# Design review: a nanobody against CutA

This site on CutA, the divalent-cation tolerance protein from Desulfurella, poses a problem of mixed chemistry. Its mostly helical surface sets glutamates, lysines and an arginine alongside a tyrosine, leucines and neutral polar groups. Covering nonpolar surface is generally rewarded, but taking water away from charged groups carries a cost, and a binder has to balance the two.

The structures and binding effects described here are all computed estimates, which experiments would have to confirm.

Target sequence: MSDFVIILTTSDKKETLERIANYLVEQRLAACCQIIGLIESFYIYEGKFEHTDEYLCIIKTHSSLYNKVESAIKLLHNYKTPEIVEIDIQKLNLDYLKWMKEILNI

Starting nanobody (VHH) sequence: DVQLVESGGGLVQPGGSLRLSCVASGFDFSQSVLGWVRQAPGKGLEWVSDIYRAGRAFYADSVKGRFAISRDNAKNTLYLQMNRLKPEDTAVYYCARHSLEFLKKLAKGEAIAGQGTQVTVSS

The predicted pose of the binder on its target:
């Protein structure tokens, strides 16, 4: 376990994720944010099967920053209850790990 | 001490223009995310625009295409160019440095420190 994590969040508005990404990187709460889209989301909400187009933001950061990242996402997000999921990174190549430590000042 | 001083408000007719200024001190302006919020009479705070240190700017839907945010790092000054003003733009405008604390206040509708600058759009 590297103590580094990926945090995932989604939105139907790319600009929302761009604002989140810019904030997190400039505040050094994330080393890198990547936005992928369009994606298709399938789920059941209030008894209805939903199919929606969204964007996915991939946030690379340290586990110690999760609460600050979660707070920023919630406050900047266009959804009332946004998806915010943390995934542990098992291994990173050494040069990338060094770069992340430098960017996050850890 | 952090200080943000807004100016440039006034009375303008619908369709008119104003340019707001915000002079900052007490922090590293060039490394900060800055923005504008406004409060219309009897309403809560509304986010208007923010600008990141590399110049990337974001706008609320209600002002997109009409307002332009900019910064002059040499003068520690944030600007908001407001064009094609509508009566709905009537509000006190405040500038702010972004932080988690600021974002929390905005979400709760809590008061922003400072006097702001009054913009009134009326015939």
């Amino acid at each position: 376990m590297s103590d580094f994590v990926i945090i995932l969040t989604t939105s139907d508005k790319k600009e929302t994720l761009e604002r989140i990404a810019n904030y997190l990187v400039e505040q050094r709460l994330a080393a890198c944010c990547q936005i992928i889209g369009l994606i298709e989301s399938f789920y059941i909400y209030e008894g209805k099967f939903e199919h929606t187009d969204e964007y996915l933001c991939i946030i690379k950061t340290h586990s110690s920053l999760y609460n600050k990242v979660e707070s920023a996402i919630k406050l900047l997000h266009n959804y009332k209850t946004p998806e915010i999921v943390e995934i542990d990174i098992q291994k990173l190549n050494l040069d990338y790990l060094k770069w992340m430590k430098e960017i996050l000042n850890i | 001490d952090v200080q943000l001083v807004e100016s440039g408000g006034g009375l303008v007719q619908p369709g008119g223009s104003l340019r707001l200024s915000c002079v900052a001190s007490g922090f590293d302006f060039s490394q900060s995310v800055l923005g504008w919020v406004r409060q219309a009479p009897g309403k809560g705070l509304e986010w208007v625009s923010d600008i990141y240190r590399a110049g990337r700017a974001f706008y609320a839907d209600s002002v997109k295409g009409r307002f332009a945010i900019s910064r002059d790092n040499a003068k520690n000054t944030l600007y908001l160019q407001m064009n094609r003003l509508k009566p709905e733009d009537t509000a006190v405008y405040y500038c702010a440095r972004h932080s988690l604390e600021f974002l929390k206040k905005l979400a709760k509708g809590e008061a922003i420190a400072g006097q702001g600058t009054q913009v009134t759009v009326s015939s």

Residues are numbered sequentially along each chain, not by an antibody scheme. Each design makes one swap in the baseline, the best design up to that point.

## p.Asp50Arg

Replacing the binder's Asp50 with arginine is computed to be strongly unfavorable. The aspartate forms a salt bridge with target Arg19, whereas the arginine variant cannot be placed reliably on the target. The likely cause is that reversing the charge removes an attraction and brings two cations together. The starting design remains the baseline.

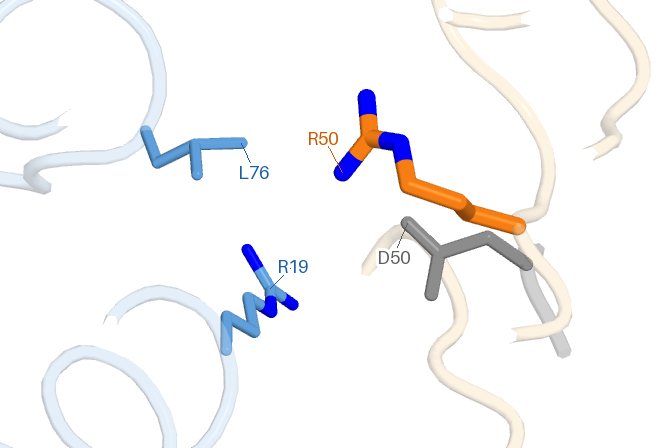
The p.Asp50Arg swap, with the old side chain in gray, the new one in orange, and target Arg19 and Leu76 in blue. Dashes in these pictures mark polar contacts in a single prediction; the text counts only contacts that most of the models share.

## p.Val33Ile

Isoleucine in place of the binder's Val33 is predicted to boost binding. Valine only grazes target Glu26 and Gln27, while isoleucine rests against target Tyr23 and Gln27. Both side chains are branched and nonpolar, so the benefit probably comes from the extra carbon, which reaches the tyrosine without adding a polar group to bury. Ile33 is carried forward.

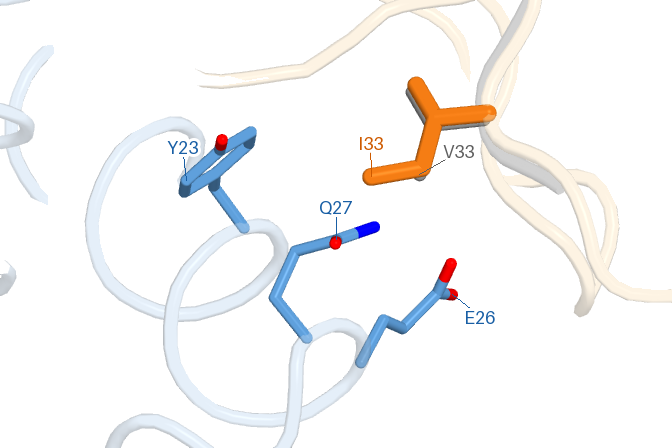
The p.Val33Ile swap beside target Tyr23, Glu26 and Gln27.

## p.Phe58Arg

With arginine replacing Phe58, the nanobody is much less likely to bind, by the model. The phenyl ring lies across target Glu15, Glu18, Arg19 and Asn22, and the variant yields no dependable bound structure. Although arginine could in principle pair with the glutamates, it would also approach Arg19 and give up the ring's broad nonpolar face. Either effect may contribute, and Phe58 stays.

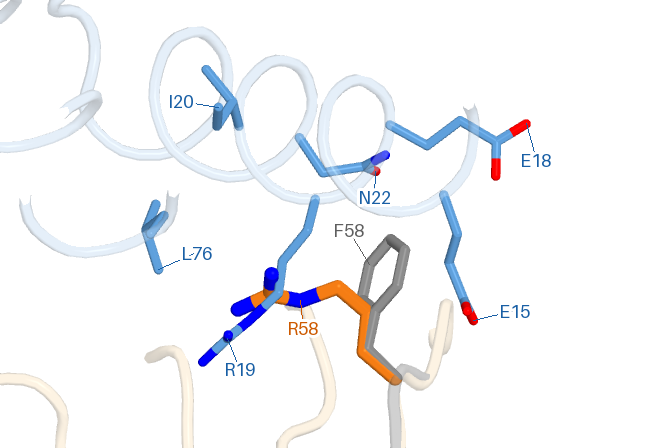
The p.Phe58Arg variant laid onto the earlier design's pose, with target Glu15, Glu18, Arg19, Ile20, Asn22 and Leu76.

## p.Ile33Thr

Changing the binder's Ile33 to threonine is predicted to diminish binding. Threonine makes a hydrogen bond to target Glu26 but loses isoleucine's contact with target Tyr23 and Gln27. A hydroxyl and a carboxylate are already well served by water, so their pairing may return too little to cover the lost packing. The baseline keeps Ile33.

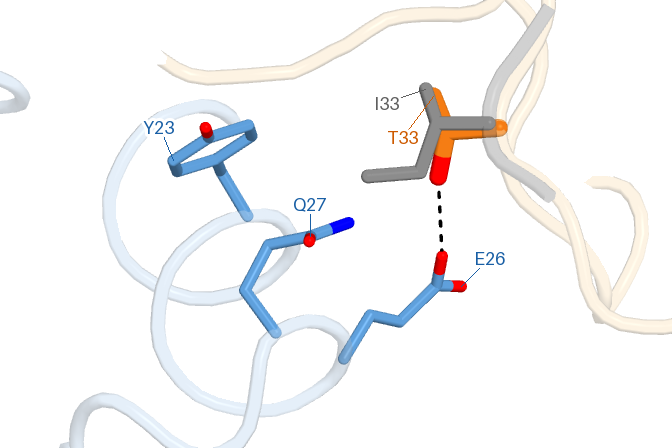
Target Tyr23, Glu26 and Gln27 around the p.Ile33Thr swap.

## p.Arg56Trp

Tryptophan at binder position 56, in place of arginine, is computed to be unfavorable. A salt bridge to target Glu18 gives way to contact between the tryptophan and target Asn22. Nearby, binder Tyr52 gains contact with target Arg19, while binder Phe58 loses its contact with Asn22. The bulky ring seems to redistribute packing without making up for the missing charge pair, and Arg56 is retained.

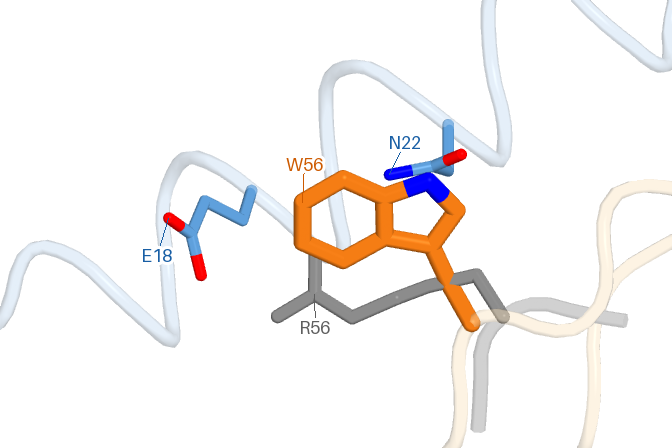
The p.Arg56Trp swap with target Glu18 and Asn22.

## p.Phe58Tyr

By the model, turning Phe58 into tyrosine leaves the nanobody less likely to bind. The ring still covers target Glu15, Glu18 and Arg19. It now hydrogen-bonds to the Glu18 backbone, and a hydrogen bond to target Asn22 replaces the earlier packing there.

These contacts do not readily explain the decline, though dehydrating the hydroxyl may cost more than its new bonds repay. Phe58 remains in the baseline.

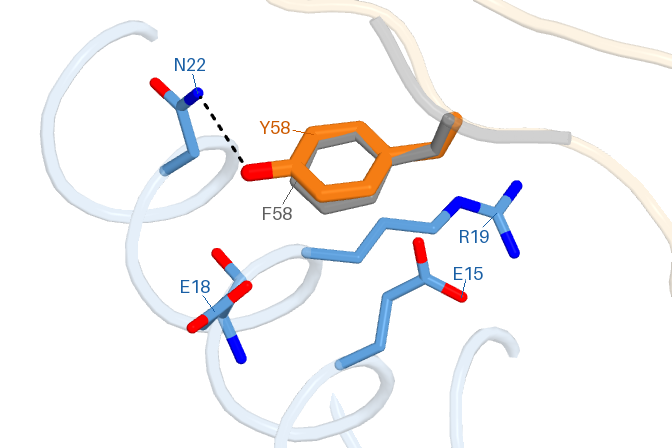
The p.Phe58Tyr swap against target Glu15, Glu18, Arg19 and Asn22.

## p.Tyr52Leu

Swapping the binder's Tyr52 for leucine is predicted to diminish binding sharply. In the baseline, the tyrosine sits against target Asn22, Tyr23 and Glu26; with leucine, the model is unsure how the proteins meet. A shorter, branched side chain is probably a poor substitute for a flat ring along this stretch of helix. The swap is not kept.

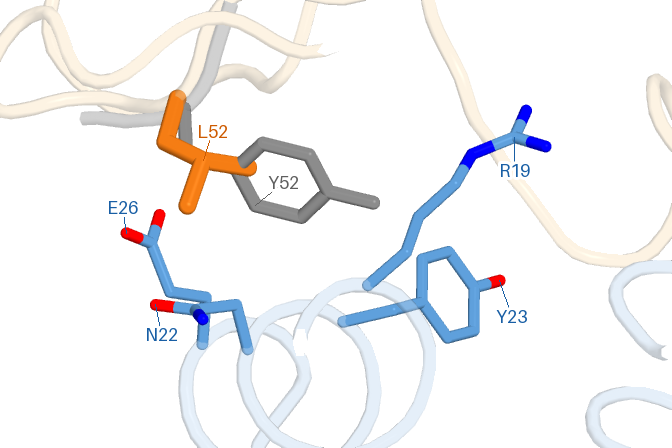
The p.Tyr52Leu swap with target Arg19, Asn22, Tyr23 and Glu26.

## p.Asp28Thr

Threonine in place of the binder's Asp28 is computed to be essentially neutral. Neither residue makes lasting contact with the target, which plausibly explains why removing a charge here matters so little. The baseline retains Asp28.

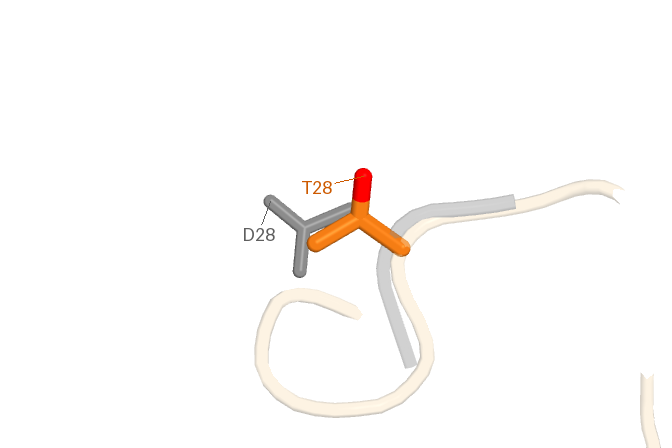
The p.Asp28Thr swap, with no target residue near enough to draw.

## p.Leu103Lys

A design with lysine replacing binder Leu103 is far less likely to bind, by the model. Leucine nestles against target Tyr23, Leu75 and Leu76, a largely hydrophobic patch, and no trustworthy complex emerges with lysine. Burying an ammonium group there would presumably be costly, and target Arg19 may add repulsion. Leu103 stays.

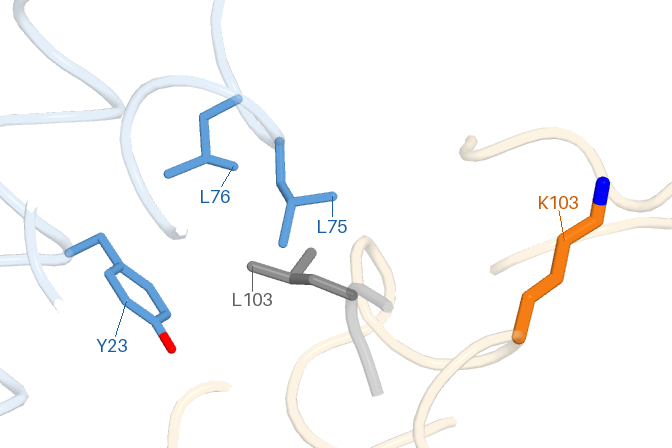
The p.Leu103Lys variant laid onto the earlier design's pose, with target Tyr23, Leu75 and Leu76.

## p.Arg53Ile

Exchanging the binder's Arg53 for isoleucine is computed to be favorable. Both residues lie against target Glu26 and hydrogen-bond to it through the backbone, but arginine also holds a positive charge near target Arg28. Isoleucine removes that pairing. In addition, binder Ala54 gains a backbone hydrogen bond to Glu26, and binder Tyr52 gains contact with target Arg19.

Relief of repulsion, perhaps with a better-seated loop, is the likely explanation. Ile53 joins Ile33 in the baseline.

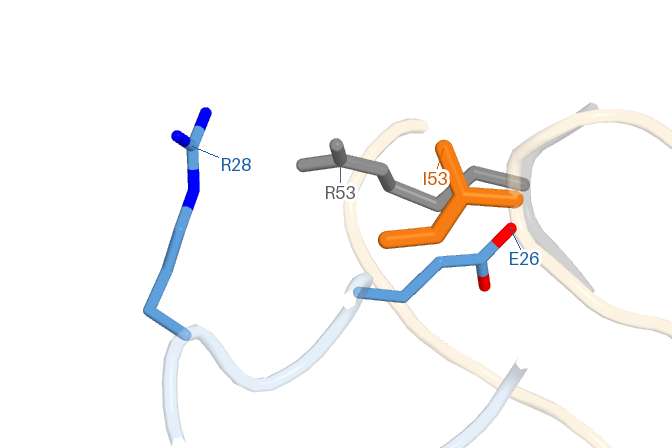
Target Glu26 and Arg28 beside the p.Arg53Ile swap.

## p.Leu103Glu

Glutamate in place of the binder's Leu103 is predicted to diminish binding. It keeps contact with target Leu75 and Leu76 and forms a salt bridge with target Arg19. However, leucine's contact with target Tyr23 disappears, as does the backbone hydrogen bond from binder Leu100 to that tyrosine.

The new charge pair may explain why glutamate fares less badly than lysine, yet the patch appears to suit a nonpolar residue better than either. The baseline is unchanged.

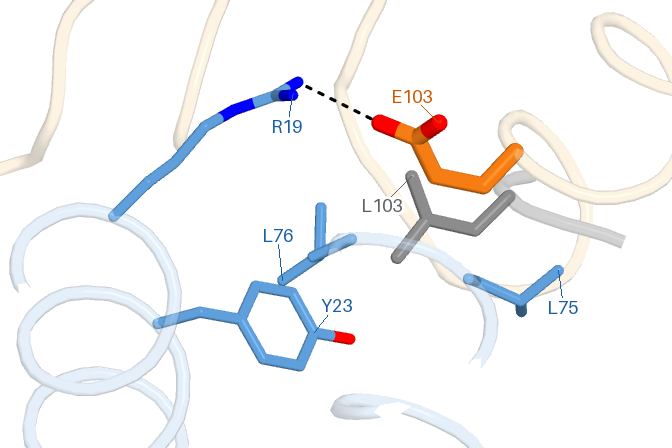
The p.Leu103Glu swap among target Arg19, Tyr23, Leu75 and Leu76.

## p.Tyr52Phe

With phenylalanine replacing Tyr52, the nanobody is more likely to bind, by the model. The ring keeps its contacts with target Arg19, Asn22, Tyr23 and Glu26, and loses only tyrosine's hydrogen bond to the Arg19 backbone.

The contacts alone do not account for the gain. As at binder position 58, the hydroxyl may cost more to bury than it earns by bonding. Phe52 enters the baseline.

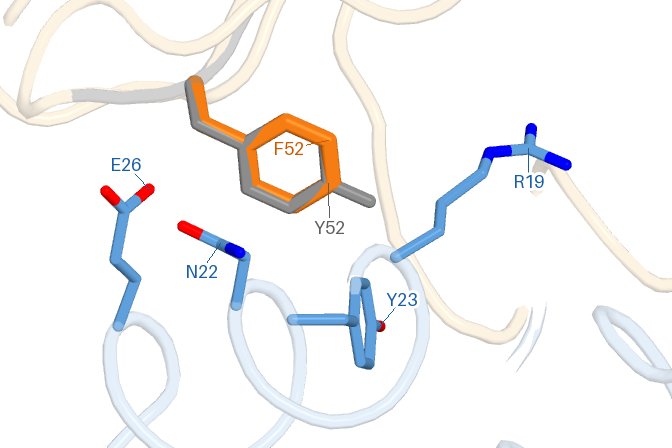
The p.Tyr52Phe swap against target Arg19, Asn22, Tyr23 and Glu26.

## p.Asp50Lys

Lysine in place of the binder's Asp50 is computed to be highly unfavorable. The salt bridge with target Arg19 becomes an encounter between positive charges. Binder Trp47, Phe58 and Leu100 lose packing against target Arg19, Asn22 and Tyr23, respectively, although binder Arg56 gains some against target Glu18. Losing the charge pair and adding repulsion seems to disturb the interface well beyond the swap. Asp50 is kept.

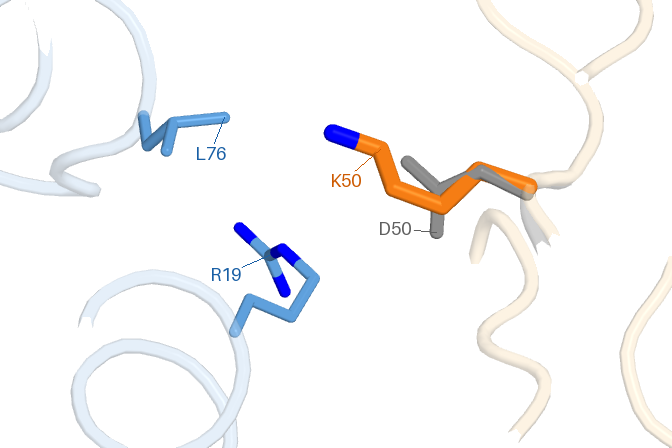
The p.Asp50Lys swap with target Arg19 and Leu76.

## p.Asp50Gly

Reducing the binder's Asp50 to glycine is predicted to diminish binding greatly. Glycine has no persistent contact with the target, so the bridge to target Arg19 is gone. Binder Trp47 and Phe58 again lose contact with target Arg19 and Asn22, respectively, and the salt bridge from binder Asp61 to target Lys13 breaks. New packing of binder Arg56 against target Glu18 and a backbone hydrogen bond from binder His98 to target Tyr23 do not compensate.

Because glycine adds no positive charge, the result suggests that the aspartate's salt bridge matters in itself, and that avoiding repulsion is not enough. Asp50 stays.

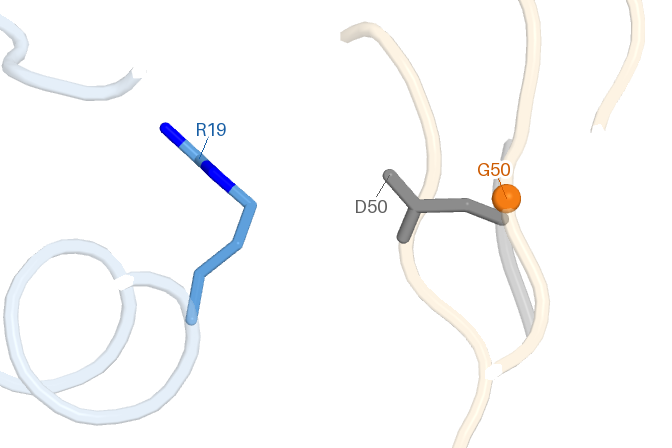
The p.Asp50Gly swap next to target Arg19.

## p.Phe52Leu

By the model, leucine in place of Phe52 makes the nanobody much less likely to bind. Leucine still meets target Asn22, Tyr23 and Glu26 but, unlike the ring, misses Arg19. Binder Phe58, Leu100 and Leu103 also lose packing against target Asn22, Tyr23 and Leu76, respectively. Binder Arg56 gains packing against target Glu18, while binder Lys64 ends up near target Lys13, another cation.

Leucine thus falls well short of both aromatic residues, which points to a need for the ring's shape and reach. The baseline keeps Phe52.

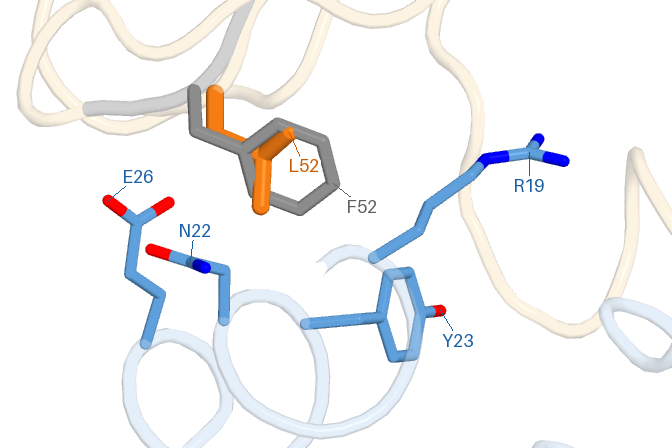
Target Arg19, Asn22, Tyr23 and Glu26 around the p.Phe52Leu swap.

## p.Ile33Val

Returning the binder's Ile33 to valine is computed to be unfavorable. Close contact with target Tyr23 and Gln27 reverts to a glancing approach to Glu26 and Gln27. The extra carbon apparently still matters with Phe52 and Ile53 present, and Ile33 is retained.

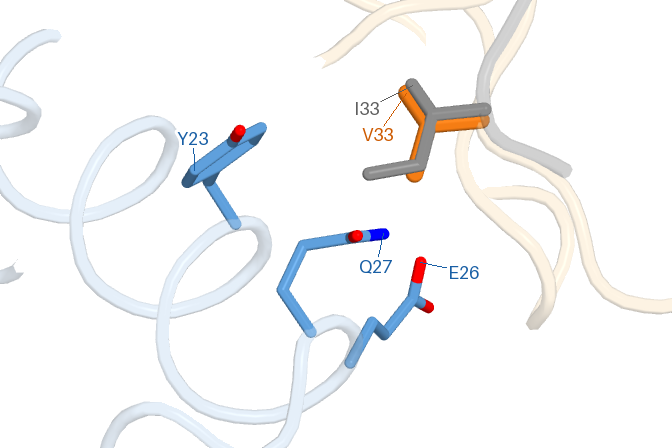
The p.Ile33Val swap with target Tyr23, Glu26 and Gln27.

## p.Val33Ile/p.Tyr52Phe/p.Arg53Ile

The best design overall combines these three swaps and is, by the model, far more likely to bind than the starting nanobody. Its interface is predicted with confidence.

Final sequence: DVQLVESGGGLVQPGGSLRLSCVASGFDFSQSILGWVRQAPGKGLEWVSDIFIAGRAFYADSVKGRFAISRDNAKNTLYLQMNRLKPEDTAVYYCARHSLEFLKKLAKGEAIAGQGTQVTVSS

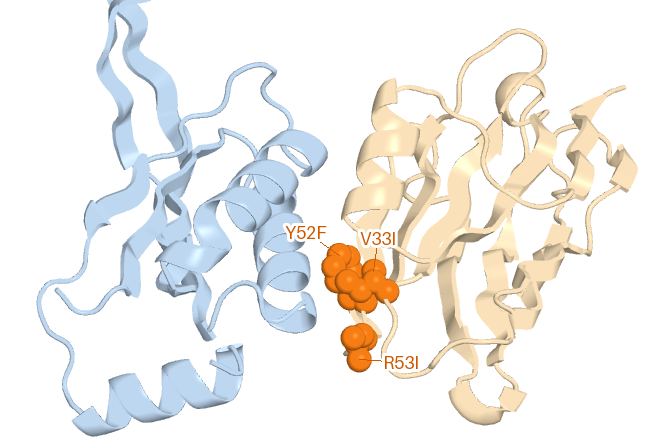
The whole final complex, with the target in pale blue, the binder in pale orange and the side chains of p.Val33Ile/p.Tyr52Phe/p.Arg53Ile as orange spheres.

## What this target wants from a binder

The predictions favor aspartate at binder position 50, paired with target Arg19 while binder Trp47 lies against the same arginine. They also prefer arginine to tryptophan at binder position 56, opposite target Glu18. Binder Asp61 and Lys64 form salt bridges with target Lys13 and Glu15, respectively, though no swap tests their value.

At binder positions 52 and 58, the predictions favor plain aromatic rings, with phenylalanine ahead of tyrosine at both. Around target Tyr23, they favor nonpolar side chains with enough reach: Ile33 and Leu103, the latter also covering target Leu75 and Leu76. Binder Leu100 meets that tyrosine too but is untested. At binder position 53, isoleucine preserves the backbone hydrogen bond to target Glu26 without placing a positive charge near target Arg28.

The model argues against a cation or glycine at binder position 50, leucine at 52, arginine at 58, a smaller residue at 33 and either charge at 103. It also counsels against judging a swap by its new polar bonds alone, since Thr33, Tyr58 and Glu103 all add such bonds and are all predicted to diminish binding.